Biochemist: One lysine stands out on our target, a DnaD domain-containing protein: it projects from a helix into a cluster of acidic and nonpolar side chains on our minibinder.

The target sequence is: MAVFRQIHIDFWQDGFILDLTPEEKYFYLYLMTNSKTTQCGVYELPKRIIETETGYNRETIEKLLDRFKDYEKIIYDKDTNEIFIYNWVKYNKIVSPKVKKCVEKELRAIKSKKLINLFLNECSKYGYSIDTLSIPIPKVEINFKNHYGEEKEKKEK

The starting minibinder is: GEELLEKRKKEFAEIGLELFKEVKEQNPDIDKDDAMVMADFLLQGQIDEYEEEGEGEFSLDDLEEVYLMVEELVEEEFPELYQ

Predicted complex (target, then binder):
Amino acid sequence: MAVFRQIHIDFWQDGFILDLTPEEKYFYLYLMTNSKTTQCGVYELPKRIIETETGYNRETIEKLLDRFKDYEKIIYDKDTNEIFIYNWVKYNKIVSPKVKKCVEKELRAIKSKKLINLFLNECSKYGYSIDTLSIPIPKVEINFKNHYGEEKEKKEK
Amino acid sequence: GEELLEKRKKEFAEIGLELFKEVKEQNPDIDKDDAMVMADFLLQGQIDEYEEEGEGEFSLDDLEEVYLMVEELVEEEFPELYQ
Repeated sequence: MAVFRQIHIDFWQDGFILDLTPEEKYFYLYLMTNSKTTQCGVYELPKRIIETETGYNRETIEKLLDRFKDYEKIIYDKDTNEIFIYNWVKYNKIVSPKVKKCVEKELRAIKSKKLINLFLNECSKYGYSIDTLSIPIPKVEINFKNHYGEEKEKKEK
Repeated sequence: GEELLEKRKKEFAEIGLELFKEVKEQNPDIDKDDAMVMADFLLQGQIDEYEEEGEGEFSLDDLEEVYLMVEELVEEEFPELYQ
């Protein structure tokens, strides 16, 4: 279980961050450092927890989540109350064998197959290998010959 | 060159061992595997900092080797944790 989260000091120099309002800066930092965060950056975050921890009301939280979705920084799954953070694994690398096992365990708890698929796409982008045999992944829409014999399974975004 | 790279990997592995000890000291009841995950996470932060200031980056293979060396050092110093 993680005791703390690290934020790169370059966070404050990022062009996207520089253009955010103070409220948006606070909320983005909250999403990266709250008590529900995981090593993999996909985690359950019920809106009631966000209300309690940030002090914002439900309407404000929903607006902020929608803004960061529109900014292409997160995806929030309203059916499962789970969040995915883009580029998390760029700064929280999945290289250590112990971290890999931790991530695999975390992913088994995630209900949103959409968010698992997004995470796996990010891992592929950065070259991280993850054992997918034990985690639920969306079934690829495949008839018997969509696989051209050896086609790798394709993940939906 | 490559001799400097190998020296850097060994230096970071020793730092990883010290971070593991600190994590255990600050969290006496922590499980070994959780302590390793925390130590590896802290070590990543130090490596990132040196890469920003230094003359290059570790490949993913080099990084994995560093983390494997950390566990080797931990097992050597604390064999009782590996029964």

Structural biologist: That lysine is target K98. All the structures and binding outcomes we discuss are computed, and none is measured.

Biochemist: Binder D33, on helix 2, forms a salt bridge with K98, while binder E52 sits near a like charge, target D10. Is D33K/E52D a gain-of-affinity change to the binder?

Structural biologist: No, predicted affinity falls sharply, and the variant has no reliable bound pose. Putting a positive charge beside K98 probably turns attraction into repulsion. E52D keeps its charge and looks milder, though the two mutations aren't separated.

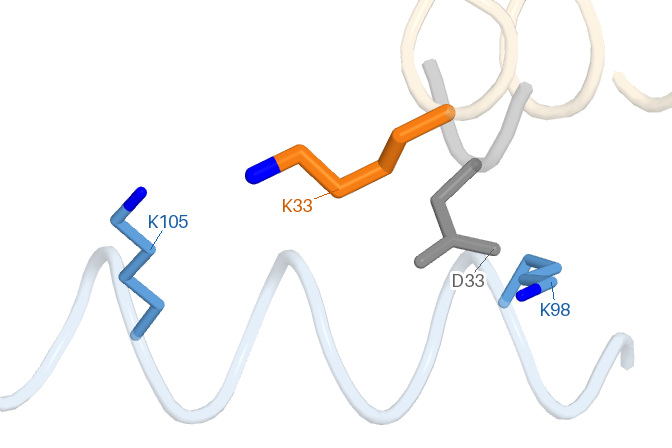
D33K near target K98 and K105, with the old side chain gray, the new one orange and target residues blue. Dashes in these pictures mark polar contacts in a single prediction; the description keeps to bonds found in a majority of the models.

Biochemist: Binder G45, on helix 2, just grazes target Q6. Would G45T be a gain or a loss for binding?

Structural biologist: Neither one, as predicted. Threonine hydrogen-bonds to Q6, and binder L42 now rests against Q6 too. Those added contacts bring no clear benefit, so we keep the starting design.

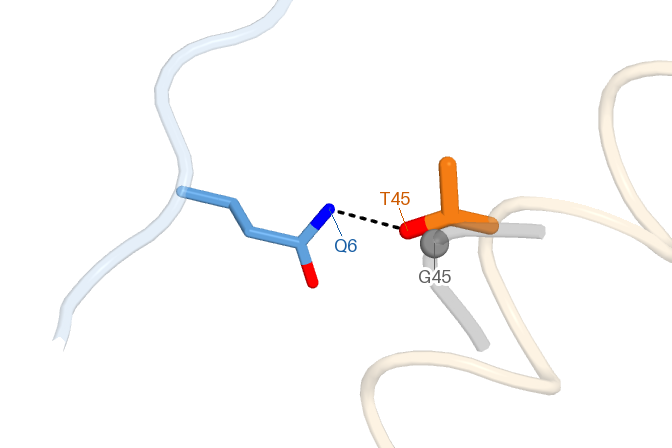
G45T beside target Q6.

Biochemist: Binder E71 reaches from helix 3 to form a salt bridge with target K98. True or false: E71W makes it a weaker binder.

Structural biologist: True, it is predicted to be much weaker. No dependable complex emerges. Tryptophan removes the negative charge and adds a bulky ring, and either could be costly beside this lysine.

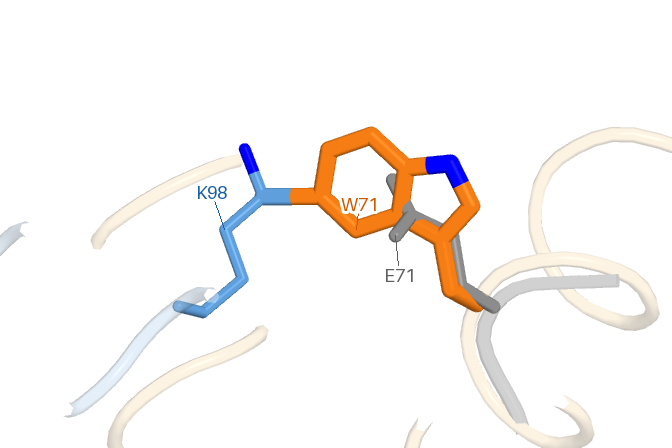
E71W beside target K98.

Biochemist: Binder Y67, also on helix 3, lies against target V95 and S96. So if I introduce Y67Q, does binding go down?

Structural biologist: Yes, predicted binding drops, and the binder's placement becomes uncertain. A flexible, polar glutamine probably cannot cover this stretch of target loop as a broad aromatic ring does.

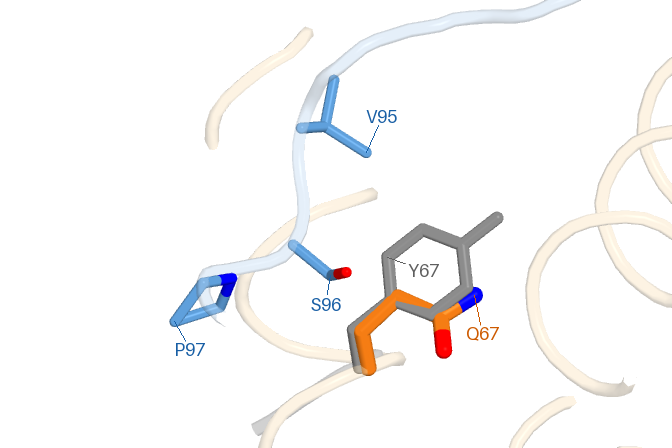
Y67Q with target V95, S96 and P97.

Biochemist: Binder V37, on helix 2, nestles against target K98 and V99. Classify the effect of V37A on affinity: enhancing, neutral or detrimental?

Structural biologist: Detrimental in the prediction, with no convincing pose. Alanine suits a helix well, so the likelier problem is that it is too small to fill the space against the target.

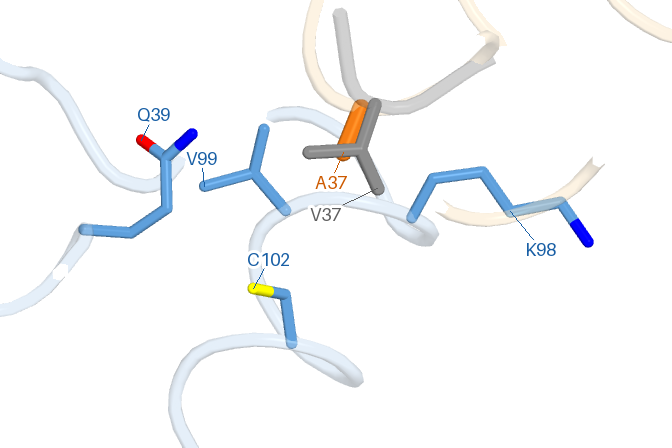
V37A among target Q39, K98, V99 and C102.

Biochemist: Binder D34, on helix 2, brushes target M1, and binder L60, on helix 3, rests on target G127 and Y128. Does D34N/L60G gain affinity?

Structural biologist: No, predicted affinity is about unchanged. N34 lies against M1 and hydrogen-bonds to its backbone, while G60 makes no lasting contact and binder L68 loses target P97. A gain and a loss may be cancelling. The start remains the best design so far.

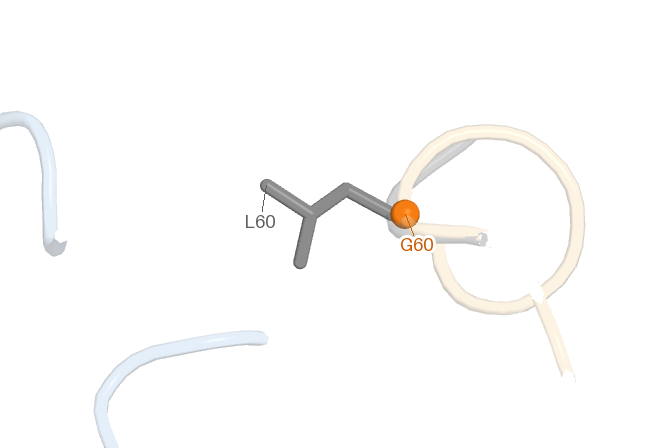
L60G, with the old binder laid onto the new pose and no target residue close enough to draw.

Biochemist: Take binder L60 again, on target G127 and Y128, together with Y67, on target V95 and S96. Would L60F/Y67F be a gain or a loss?

Structural biologist: A predicted gain, and both mutations carry forward. F60 meets V95, while F67 keeps V95 and S96. Elsewhere, binder N27 reaches target V3, and binder V37 reaches target C102. The phenyl rings plausibly give V95 a better nonpolar enclosure, but neither can be credited alone.

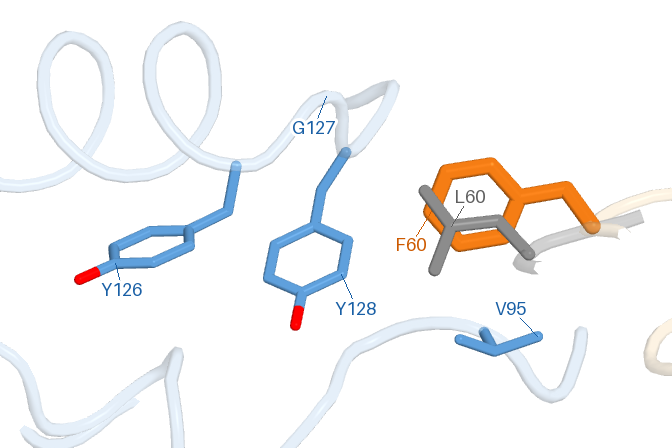
L60F with target V95, Y126, G127 and Y128.

Biochemist: Binder F67 now covers target V95 and S96. True or false: F67T weakens binding.

Structural biologist: True, modelled binding becomes far weaker, and there is no trustworthy pose to inspect. Threonine is short, partly polar and less comfortable in a helix. Together with the glutamine result, this suggests that the position needs a large hydrophobic face.

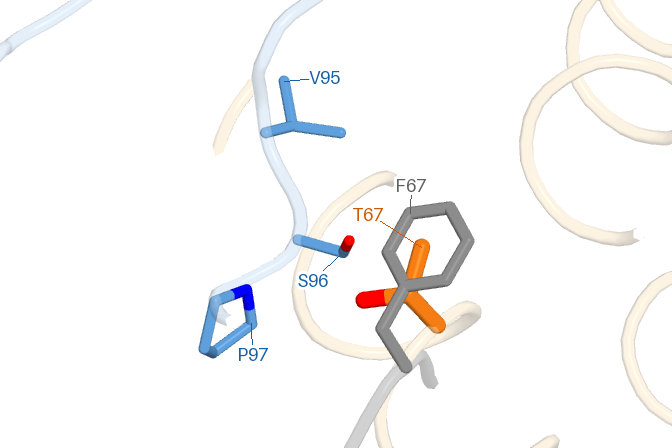
F67T with target V95, S96 and P97.

Biochemist: Binder G16, on helix 1, and L43, on helix 2, have no consistent contact with the target. If I introduce G16V/L43A, does binding go down?

Structural biologist: Yes, it drops steeply in the prediction, leaving no well-defined complex. Interface contacts don't explain that. Valine might crowd the binder's own fold, or alanine might leave a cavity in it.

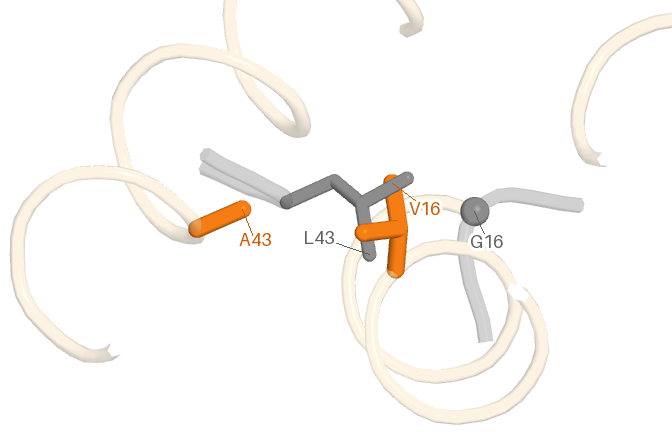
G16V and L43A, with no target residue near enough to draw.

Biochemist: In the best design so far, binder M36 on helix 2 only skims target K98. Is M36F enhancing, neutral or detrimental?

Structural biologist: Enhancing, by the prediction, so F36 is kept. The ring settles against K98, and binder M38 picks up target V3. Lysine has a long hydrocarbon stem below its charge, and a flat ring probably covers it better than flexible methionine does.

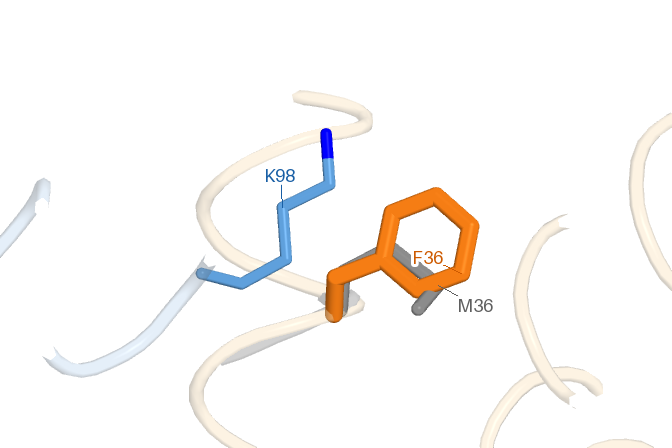
M36F beside target K98.

Biochemist: On helix 2, binder F41 leans on target Q6 and N92, while G45 has no stable partner. Is F41R/G45N a gain-of-affinity change?

Structural biologist: Yes, computed affinity improves, and this becomes the best design so far. R41 hydrogen-bonds to the backbones of target Q39, N92 and K93 and to the Q39 side chain, and lies against N92 and V99. N45 hydrogen-bonds to Q6. Nearby packing shifts too: binder F67 gains target P97, for instance, while binder V37 loses target C102.

Arginine's long reach and hydrogen-bond donors seem well matched to the backbone carbonyls of these loops, with asparagine taking over at Q6. Their separate shares are unknown.

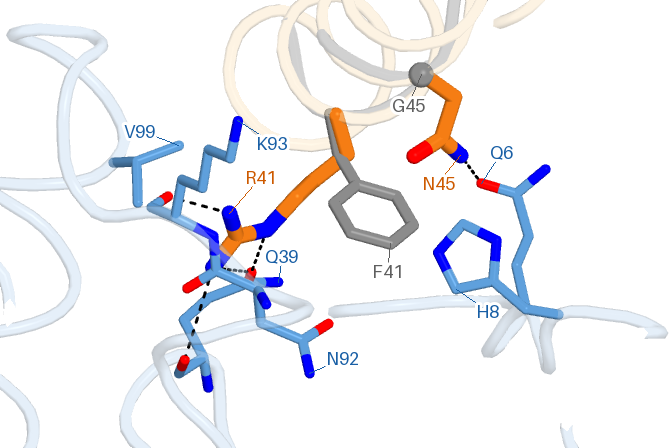
F41R/G45N with target Q6, H8, Q39, N92, K93 and V99, the old binder laid onto the new pose.

Biochemist: Binder F36 covers target K98, and binder D40, a helical turn along, touches and hydrogen-bonds to target S96. Would F36E/D40Y be a gain or a loss?

Structural biologist: A large predicted loss. E36 still contacts K98 and adds a salt bridge to it. Y40 sits against S96 and K98 without the hydrogen bond, and binder F67 loses target P97. The new charge pair apparently cannot offset removing the ring at 36, replacing a small acceptor at 40, or both.

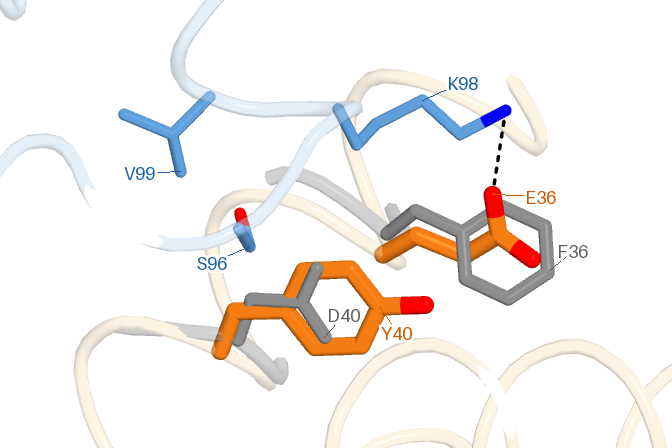
F36E/D40Y with target S96, K98 and V99.

Biochemist: Binder F60 now spans target V95, G127 and Y128, with F36 still on target K98. True or false: F36D/F60L makes a weaker binder.

Structural biologist: True, it is expected to be weaker. D36 touches K98 and forms a salt bridge, but binder D33 loses its own. L60 reaches only G127, and binder M38 leaves target A2. The variant seems to trade one charge pair for another while giving up aromatic packing.

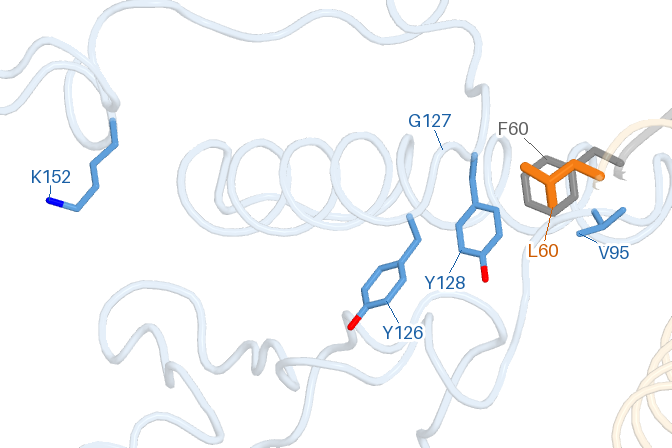
F60L with target V95, Y126, G127, Y128 and K152.

Biochemist: Binder N45 hydrogen-bonds to target Q6, and F67 lies across target V95, S96 and P97. So if I introduce N45D/F67L, does binding go down?

Structural biologist: Yes, predicted binding falls a long way. D45 only grazes target Q6 and H8, L67 keeps just S96, and binder Q44 stops resting on target K93. Hydrophobicity without a ring may be insufficient at 67, although N45D could share the blame.

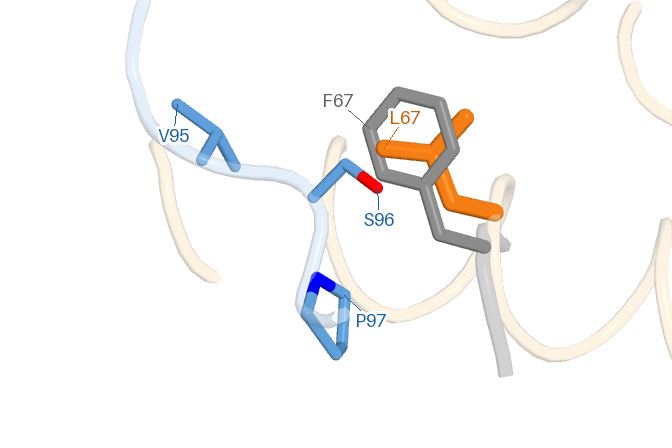
F67L with target V95, S96 and P97.

Biochemist: Binder D34 now sits against target M1 and hydrogen-bonds to its backbone, while E71 pairs with target K98. How would you classify D34L/E71F: enhancing, neutral or detrimental?

Structural biologist: Strongly detrimental to modelled affinity, with no credible bound arrangement. Both mutations replace a carboxylate with a nonpolar side chain, presumably sacrificing those polar interactions. That agrees with E71W, but leaves the cost of D34L unresolved.

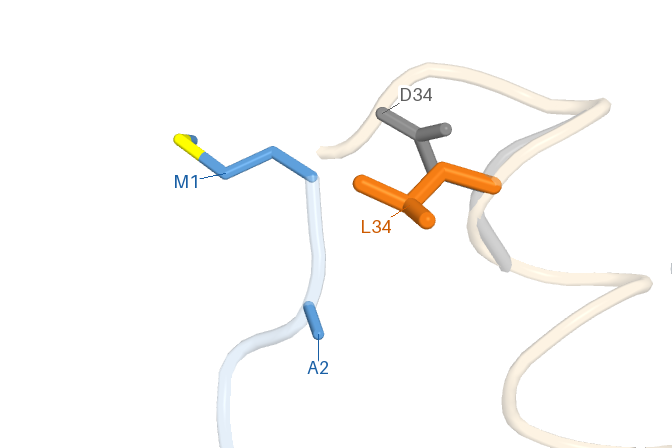
D34L near target M1 and A2, with the variant laid onto the earlier design's pose.

Biochemist: Return to binder F36, against target K98, and N45, bonded to target Q6. Does F36D/N45D gain affinity?

Structural biologist: No, it reduces predicted affinity. D45 keeps the hydrogen bond to Q6 this time. D36 again pairs with K98 as binder D33 loses its salt bridge, and binder F60 slips off target G127. I infer that aspartate at 36 competes for a lysine already well supplied with acids, though its effect isn't isolated.

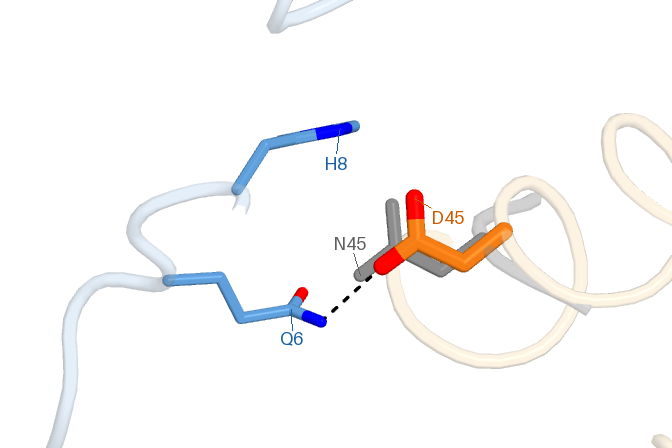
N45D with target Q6 and H8.

Biochemist: Binder R41 hydrogen-bonds to target Q39, N92 and K93, and E71 has its salt bridge to target K98. Would R41Y/E71W be a gain or a loss?

Structural biologist: A heavy loss, as computed. Y41 touches target Q6 and N92 and hydrogen-bonds to N92, but the backbone network is gone. W71 lies on target P97 and K98 without a charge pair. Binder F60 also loses target G127 and Y128, and binder L68 loses P97. The rings seem poor replacements for these polar contacts, but since E71W was damaging alone, the cost of R41Y is uncertain.

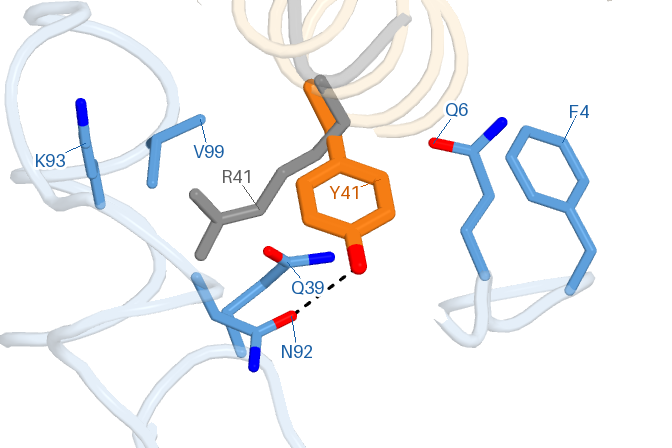
R41Y among target F4, Q6, Q39, N92, K93 and V99.

Biochemist: Binder F36 presses against target K98. True or false: restoring methionine with F36M weakens binding.

Structural biologist: True, predicted binding weakens. Methionine makes only glancing contact with K98, and the other contacts hold. This mirrors M36F and supports the idea that the ring's packing matters, even with R41 and N45 present.

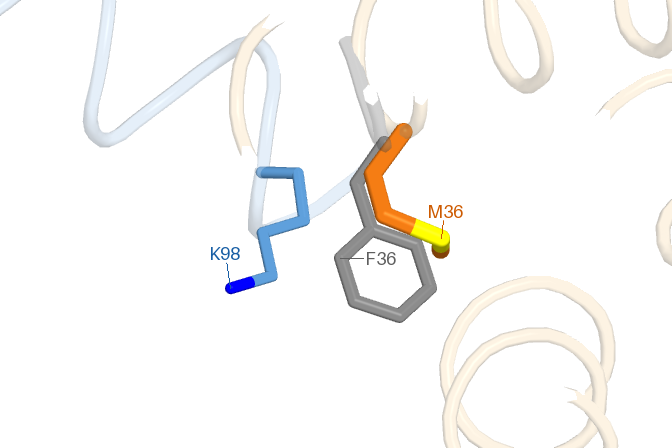
F36M beside target K98.

Biochemist: Which design comes out best overall?

Structural biologist: The one carrying M36F/F41R/G45N/L60F/Y67F. It is predicted to bind far better than the start, with a confidently modelled interface.

Its sequence is: GEELLEKRKKEFAEIGLELFKEVKEQNPDIDKDDAFVMADRLLQNQIDEYEEEGEGEFSFDDLEEVFLMVEELVEEEFPELYQ

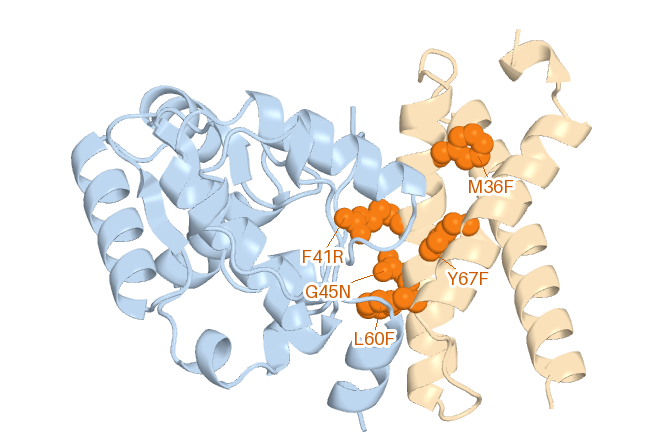
The whole final complex, with the target pale blue, the binder pale orange and side chains that differ from the start as orange spheres.

Biochemist: So what does this target want from a binder?

Structural biologist: Around target K98, the predictions favor both charge and packing: acids at binder 33 and 71, phenylalanine at 36, and valine rather than alanine at 37. Along target V95 to P97 they favor an aromatic ring at binder 67, paired with phenylalanine at 60, which extends to target G127 and Y128.

For the polar loops, they favor arginine at binder 41 to reach the backbone of target Q39, N92 and K93, asparagine at 45 for target Q6, and aspartate at 40 for target S96. Those choices, like the one at 60, rest on paired mutations and are less certain.

They argue against a positive charge at binder 33, aromatics at 71, acids in place of the ring at 36, and smaller side chains at 67. They also favor leaving binder G16 and L43 alone, probably because the fold has to hold the interface helices in place.